# Side-chain substitutions in a minibinder against a bacterial PH domain-containing protein

The target was a PH domain-containing protein from a Gemmatimonadales bacterium.

Target sequence: MAGIQSVPFSIEPELSDIRKGWITITGVLRMDRGNVVLEYRTSFVEQSDIIERSISLDDLTRVEYRRGIFGAKLILQAKSLAVFDGMPGTSEDRLVLGIARRDRPAGKAIGWQLGTLLENRKLGRSSGESPSQP

Starting binder sequence: NSSRRERRVRRKARRLLKLLRFFKEAVEQVDLTEEEKKKVDNFNSNLVKYFLENPESDEDPPEDLYEEYQSVKRLLRRKYRERRRRRRRQ

Predicted starting complex, target first:
């Protein structure tokens, strides 16, 4: 019963982009100490080599897991627009990862774990010490 | 709680419409045979039927509908690749 540390994801084109082509990203999100690591390929006519992108938890403000019609979404929200720069399908300070129907349990678990880690970091920064007084 | 129920129905309808518009736009960008057009039209009809029969449900769609969704996506992706290859040869 090892903890869930990774989840496959995809990024599909949005309606506004589909006229230009069907560029997709497929990969795996994994947790690695204080980072979220995305290992992925881009694909349209040809596939790219594997690209690795490491994102510090200190650069994220929120993580949300949301169910959809045919799967789920894991949404990463960043402190600044630059955090996701260079990734296809990014908009503003958000990266939306598609989670396949069969991977929803892992996606939900990862979303919960990341959300908890982000909240713990906020509490640690705010207090600096153990604030156990009532 | 009819207000909360109404919001769920509206949200689900918006997701449905986005998906239908996405496939409509994608179909317009590629060359499909009549059989392939029927396949996409059949999927769209089954998707609408699913929503009309289950407007408030959070349950997963039937497995057959999910498989149709994946099959239509595979078809359209292949046609997009063919379109791109033709343009590169020009």
């Amino acid at each position: 019963m090892a903890g869930i540390q990774s989840v496959p994801f995809s990024i599909e084109p949005e309606l506004s982009d589909i006229r230009k082509g069907w560029i997709t990203i497929t990969g795996v999100l994994r947790m690695d100490r204080g980072n979220v690591v995305l290992e992925y390929r881009t694909s349209f006519v040809e596939q790219s080599d594997i690209i690795e992108r490491s994102i510090s938890l200190d650069d994220l403000t929120r993580v949300e897991y949301r169910r959809g019609i045919f799967g789920a979404k894991l949404i990463l929200q960043a402190k600044s627009l630059a955090v996701f720069d260079g990734m296809p399908g990014t908009s503003e300070d958000r990266l939306v990862l598609g989670i396949a129907r069969r991977d929803r349990p892992a996606g939900k678990a990862i979303g919960w774990q990341l959300g908890t880690l982000l909240e713990n970091r906020k509490l640690g920064r705010s207090s600096g010490e153990s604030p156990s007084q009532p | 709680n009819s207000s909360r129920r109404e919001r769920r129905v509206r949200r689900k309808a918006r997701r449905l419409l986005k998906l239908l518009r996405f496939f409509k736009e994608a179909v317009e960008q590629v060359d499909l045979t009549e059989e392939e057009k029927k396949k996409v039209d059949n999927f769209n009809s089954n998707l609408v039927k699913y929503f009309l029969e289950n407007p408030e449900s959070d349950e997963d769609p039937p497995e057959d509908l999910y498989e149709e969704y994946q099959s239509v996506k595979r078809l359209l992706r292949r046609k997009y690749r063919e379109r791109r290859r033709r343009r590169r040869r020009q």

All structures and binding outcomes here were computed predictions, with no experiment behind them.

## 1. E25D/Y66A/L76A

E25D/Y66A/L76A, applied to the starting binder, yielded a far looser predicted binder. In the parent sequence, the best design so far, E25 on the first helix lay against target L15, I18 and R19 and formed a salt bridge with R19. On the third helix, binder Y66 rested on target F70 and R101, and binder L76 on target W22.

The variant could not be placed reliably on the target. Shortening the acid and removing two large side chains probably weakened several parts of the interface at once.

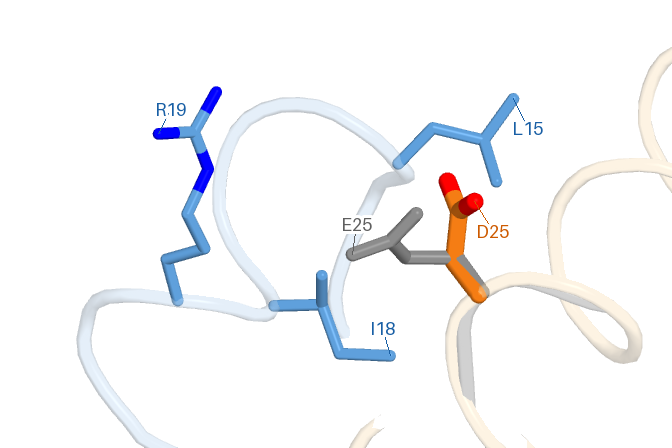
Binder E25D is shown with target L15, I18 and R19, with the old side chain in gray, the new one in orange and target residues in blue. These views use one predicted model apiece and draw its polar contacts as dashes; some don't hold up in repeat predictions, and the text doesn't count them.

## 2. Y66M/Y69A

Predicted affinity for the Y66M/Y69A variant went down sharply. Both tyrosines, about a turn apart on the binder's third helix, had pressed against target F70, and Y66 had also met target R101. No dependable binding geometry emerged without them. Methionine is hydrophobic but lacks a flat ring, and alanine offers little surface, so the pair probably left the target's phenylalanine poorly enclosed.

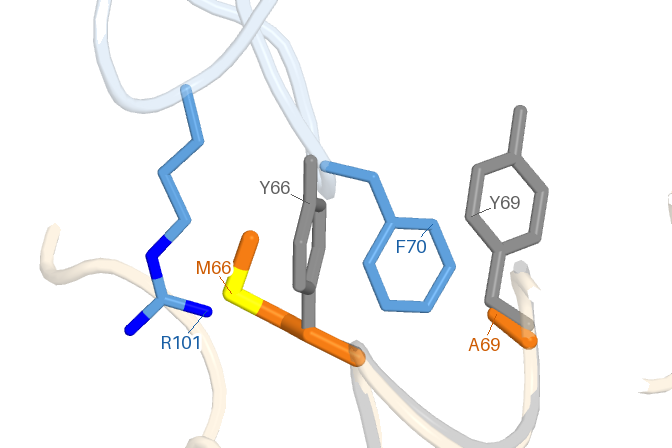
Binder Y66M/Y69A is shown near target F70 and R101, with the variant superimposed on the earlier design's pose.

## 3. F43H/D60E/R88L

Once F43H/D60E/R88L was made, the predicted interaction was severely undermined. F43, on the binder's second helix, had touched target F70, whereas the more polar histidine made no lasting contact. Binder loop residue D60 had formed salt bridges with target R67, R101 and R104, and the longer glutamate kept only those to R101 and R104. Binder position 88 merely grazed target V45 before and after.

Elsewhere, binder F22 lost target P13 and E14, and binder E25 lost target I18. Either F43H or D60E could plausibly have unsettled the fit.

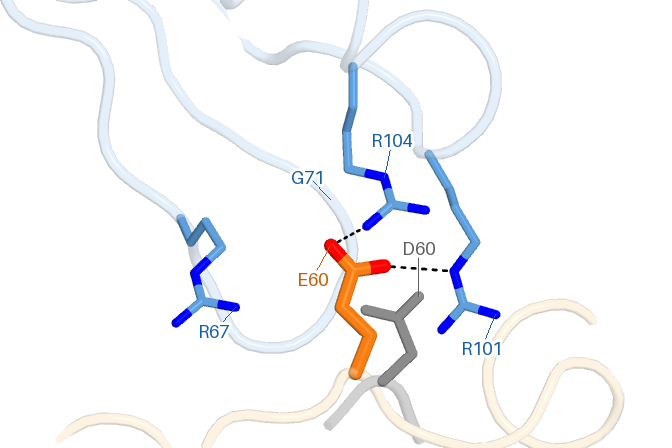
Binder D60E is shown with target R67, G71, R101 and R104.

## 4. F22L/N46A/R84A

As for F22L/N46A/R84A, the binder ended up binding far worse in the prediction. F22, on its first helix, had spanned target P13, E14, I18 and W22. Binder R84 had lain against target F44 and V45, while binder N46 had no regular partner. The modelled complex was too uncertain to assign new contacts. Leucine may have been too small to replace the ring, although the loss of R84 could also have contributed.

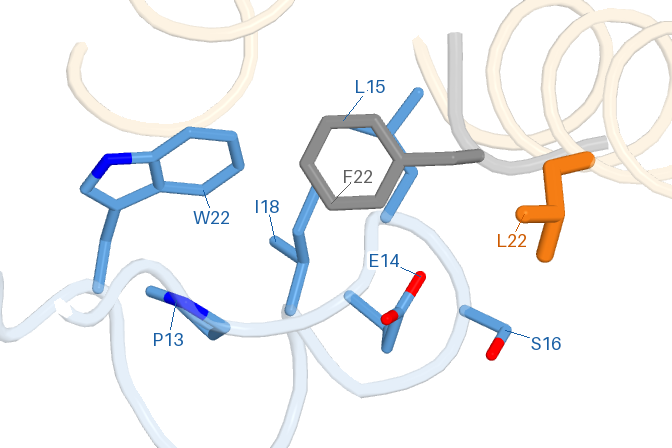
Binder F22L is shown with target P13, E14, L15, S16, I18 and W22.

## 5. R21K/E25D/E63Q

The R21K/E25D/E63Q variant underperformed the parent sequence in predicted binding. Binder D25 only brushed target I18, giving up the glutamate's packing and its salt bridge with target R19. Neutral Q63, on the binder's third helix, could not keep the salt bridge to target R101, and binder K21 lost the arginine's faint contact with target L15.

Binder Y69 and K73 gained polar contacts with target E14, but other contacts with target I18, R19 and W22 disappeared. The result suggested that the target's arginines needed acids with both the charge and the reach to pair with them.

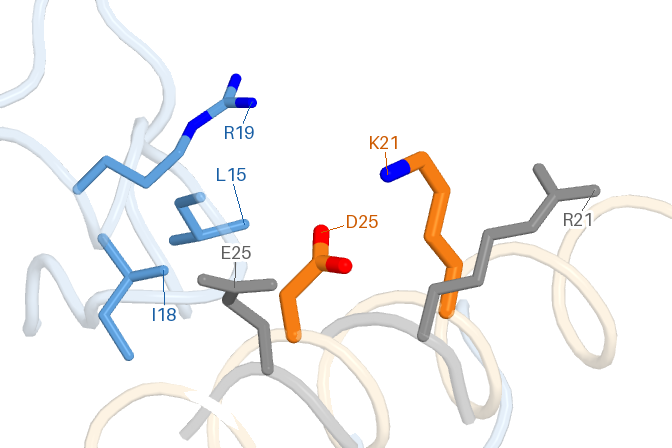
Binder E25D and R21K are shown with target L15, I18 and R19.

## 6. Q29N/R77K

Q29N/R77K yielded a tighter predicted binder and became the parent sequence. On the binder's first helix, N29 lay against target R19 as the glutamine had. On the third, K77 kept the arginine's packing on target W22 and hydrogen bond to target T24, and added a salt bridge with target E12. Binder R83 also gained a hydrogen bond to the backbone of target K20.

Lysine's compact charged tip may have fitted better beside target E12, but neither substitution was tested alone.

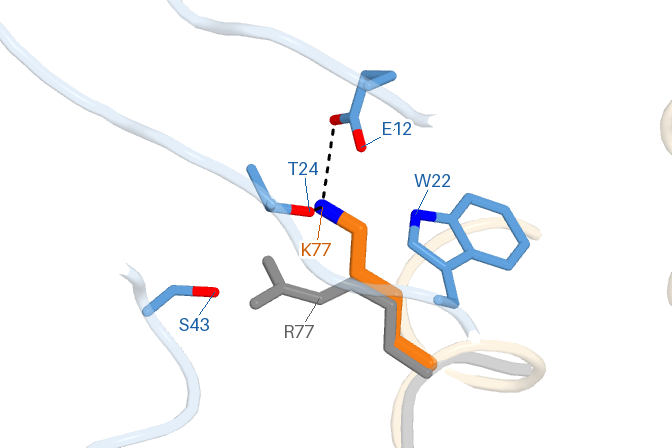
Binder R77K is shown with target E12, W22, T24 and S43.

## 7. R15W/D60Y

Predicted affinity for the R15W/D60Y variant fell steeply. R15, on the binder's first helix, had touched target I69 and hydrogen-bonded to the backbone of target R67. Tryptophan lay on target G68 and I69 without that bond. Binder Y60 spread across target R67, I69, F70, G71 and R104 and bonded to the G71 backbone, but the aspartate's salt bridges were gone.

Binder L19, N29 and R83 also lost contacts. Added aromatic surface apparently could not replace charge pairing in this arginine-rich region.

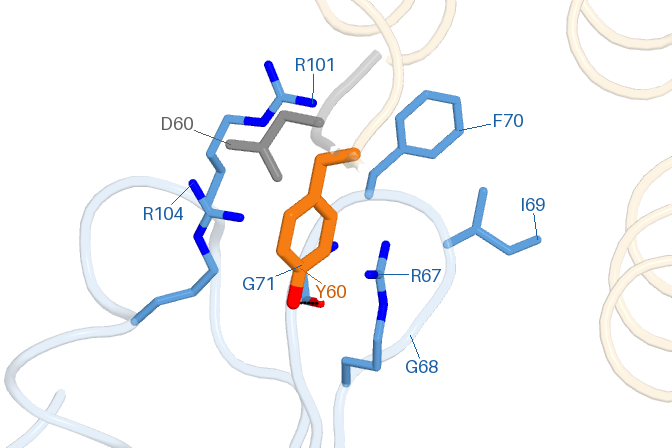
Binder D60Y is shown with target R67, G68, I69, F70, G71, R101 and R104.

## 8. E25K/D60P

Once E25K/D60P was made, the predicted interaction was greatly weakened, and no credible bound arrangement was found. Lysine put a positive charge where binder E25 had paired with target R19. Proline removed the charge that binder D60 had offered to target R67, R101 and R104, and would also have constrained the loop. Disrupting both electrostatic anchors was the likely cause.

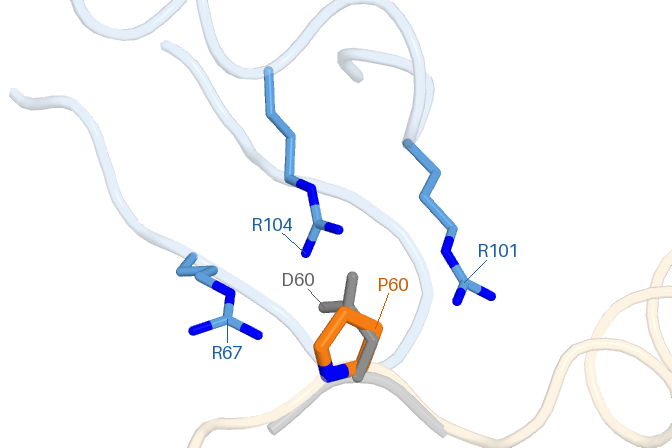
Binder D60P is shown near target R67, R101 and R104, with the variant superimposed on the earlier design's pose.

## 9. R15E/L16A/Q70L

As for R15E/L16A/Q70L, the binder ended up with better predicted binding, and this variant became the parent sequence. Binder E15 lay against target G68 and I69 and hydrogen-bonded to the I69 backbone, replacing the arginine's bond to target R67. Binder position 16 still only skimmed target I69, and binder position 70 remained without a stable partner.

Binder F22 gained target L15, and binder R11 came against target R66 despite their like charges, while binder D58 lost its backbone hydrogen bond to target R67. Glutamate may have suited the positively charged surroundings of this target loop, though its share of the gain was not isolated.

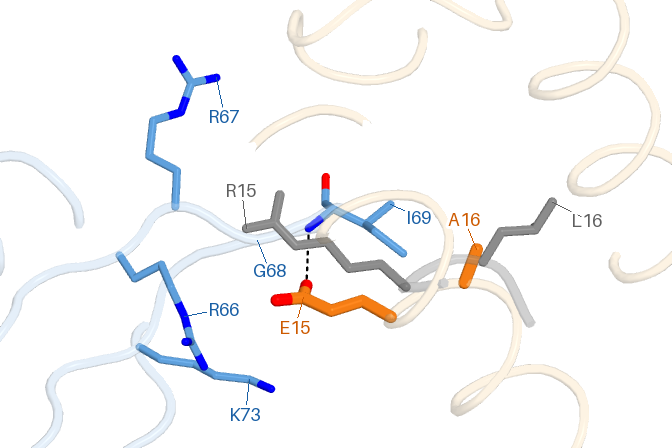
Binder R15E/L16A is shown with target R66, R67, G68, I69 and K73.

## 10. E68A/Y80F

The E68A/Y80F variant performed like the parent sequence in the prediction, and the parent was kept. Both sites lay on the binder's third helix, where position 68 had no persistent target contact. F80 retained the tyrosine's packing on target I18, G21 and W22 but, lacking the hydroxyl, lost its hydrogen bond to the I18 backbone. Binder D58 regained its bond to target R67, and binder R83 lost its bond to target K20. The ring seemed to matter more than the hydroxyl.

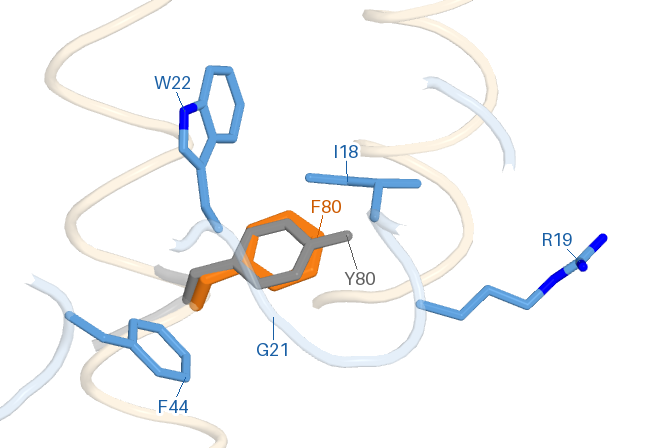
Binder Y80F is shown with target I18, R19, G21, W22 and F44.

## 11. E15W/F22L/D60E

E15W/F22L/D60E yielded a much looser predicted binder. Binder W15 touched target I69 and F70 but lacked the glutamate's backbone hydrogen bond. Binder L22 reached only target I18, where phenylalanine had also covered P13, E14, L15 and W22. Binder E60 paired with target R101 and R104 and again missed R67.

Binder L19 also lost target F70, and binder K77 lost its polar links to target E12 and T24. Each new side chain had appeared in an earlier, much weaker prediction, so none could be singled out.

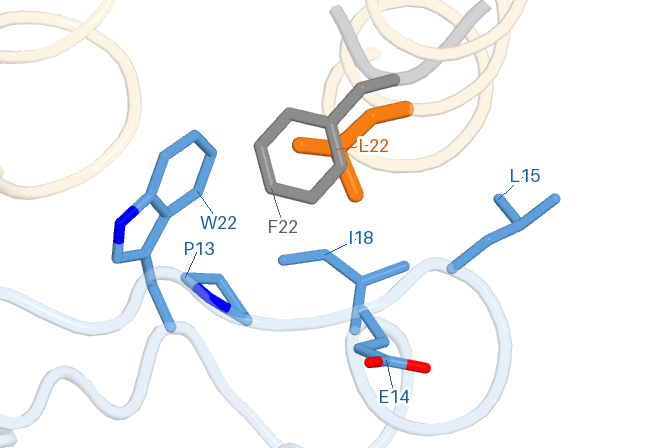
Binder F22L is shown with target P13, E14, L15, I18 and W22.

## 12. L19I/L65A

Predicted affinity for the L19I/L65A variant stayed about the same, leaving the parent sequence in place. Isoleucine on the binder's first helix kept the leucine's contact with target F70 and added I69. Binder A65, on the third helix, scarcely reached the F70 ring that leucine had rested on. Binder Y80 and R81 picked up target F44, R81 also met V45, and binder F22 lost target E14. Position 65 may have been dispensable, or the gains may have offset its loss.

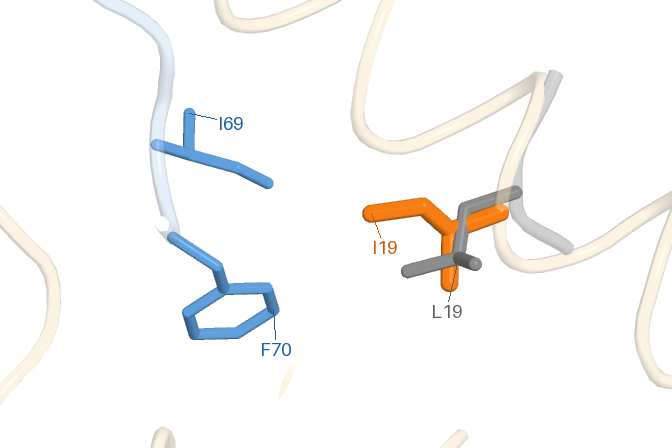
Binder L19I is shown with target I69 and F70.

## 13. K37R/E56A/Y80F

Once K37R/E56A/Y80F was made, the predicted interaction was essentially preserved, and the parent sequence was retained. Binder positions 37, on the second helix, and 56, in the loop, engaged the target neither before nor after. Binder F80 again covered target I18, G21 and W22 without the tyrosine's hydrogen bond, and binder R83 lost its bond to target K20. Neither bond appeared essential.

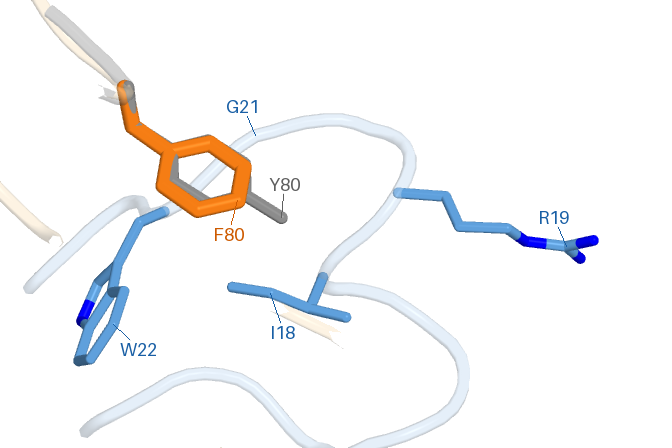
Binder Y80F is shown with target I18, R19, G21 and W22.

## 14. N44L/Y80F

As for N44L/Y80F, the binder was expected to bind about as well as before, and the parent sequence stood. Leucine at binder position 44, on the second helix, found no more of a partner than asparagine had. Binder F80 kept the ring contacts and lacked the bond to target I18, while binder D58 recovered its bond to target R67. Extra hydrophobicity away from the contact surface apparently added nothing.

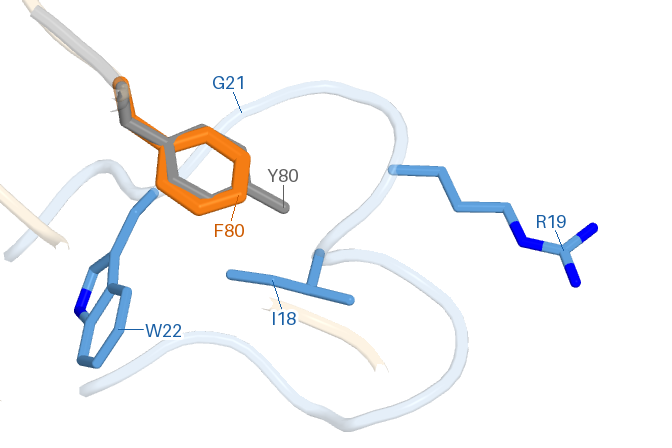
Binder Y80F is shown among target I18, R19, G21 and W22.

## 15. E59D/E67R/Y80F

The E59D/E67R/Y80F variant roughly matched the parent sequence in predicted binding and was not carried forward. In the binder loop, D59 gained a marginal contact with target R67. The charge reversal at binder position 67 stayed clear of the target, which probably explained why it was tolerated. Binder F80 packed as before without the hydroxyl's bond, and the bond from binder R83 to target K20 was again lost.

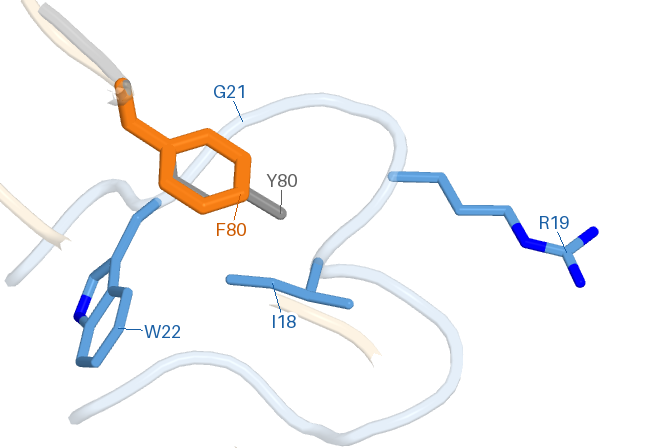
Target I18, R19, G21 and W22 are shown around binder Y80F.

## 16. R11K/E25N/F43D

R11K/E25N/F43D yielded a far looser predicted binder. Binder K11 lost the arginine's contact with target R66. Binder N25, shorter and neutral, kept only target L15, losing I18 and the salt bridge with R19. Binder D43 no longer met target F70.

New contacts arose with target F44 and R67, but binder A26 lost target W22, N29 lost R19, and Y80 lost its bond to I18. As in earlier variants, replacing binder E25 and F43 probably cost both charge pairing and hydrophobic enclosure.

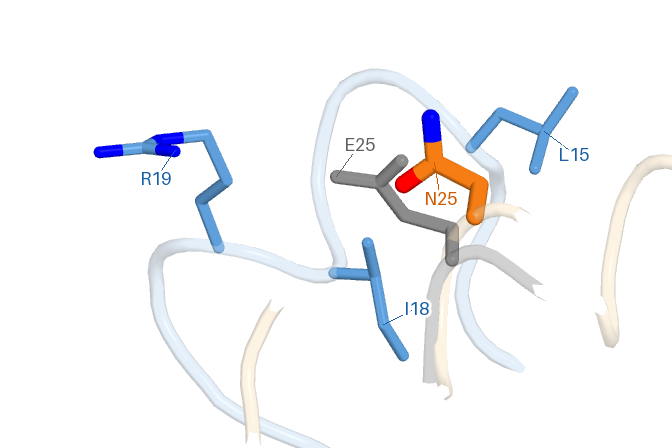
Binder E25N is shown with target L15, I18 and R19.

## The best design and what the target favored

The best design was variant 9, carrying R15E/L16A/Q29N/Q70L/R77K. It was predicted to bind far better than the starting binder, with a confidently modelled interface.

Final binder sequence: NSSRRERRVRRKAREALKLLRFFKEAVENVDLTEEEKKKVDNFNSNLVKYFLENPESDEDPPEDLYEEYLSVKRLLKRKYRERRRRRRRQ

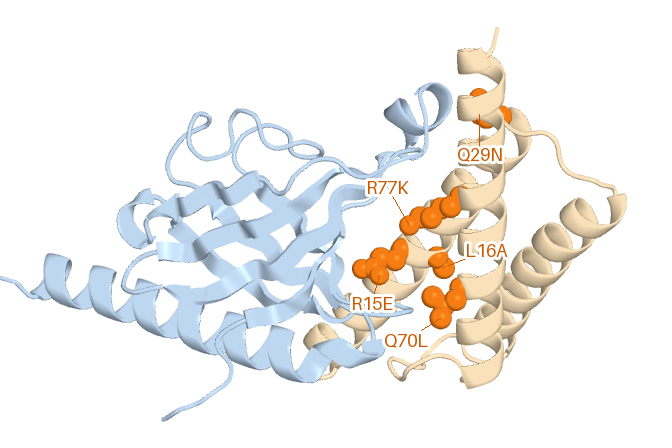
The whole final complex is shown with the target in pale blue, the binder in pale orange and the side chains that differ from the start as orange spheres.

The predictions favored hydrophobic cover for two target patches. Target I69 and F70 were enclosed by binder L19, F43, L47, F51, P61, L65, Y66 and Y69, with isoleucine at 19 and alanine at 65 tolerated together. The patch around target I18 and W22 was covered by binder F22, F23, A26, L76 and an aromatic ring at 80, either tyrosine or phenylalanine.

Around these patches, the predictions favored complementary charges of suitable length: binder E25 for target R19, D60 for target R67 and R104, E63 for target R101, and K73 and K77 for target E12. Binder E15 supplied a hydrogen bond to the backbone of target I69.

The predictions disfavored every variant that replaced binder E25 or D60, even with the other acid. They also disfavored variants with smaller or more polar residues at binder F22, F43, Y66 or Y69, or with tryptophan at 15. Because substitutions always came in groups, these were recurring or chemically plausible patterns rather than isolated effects.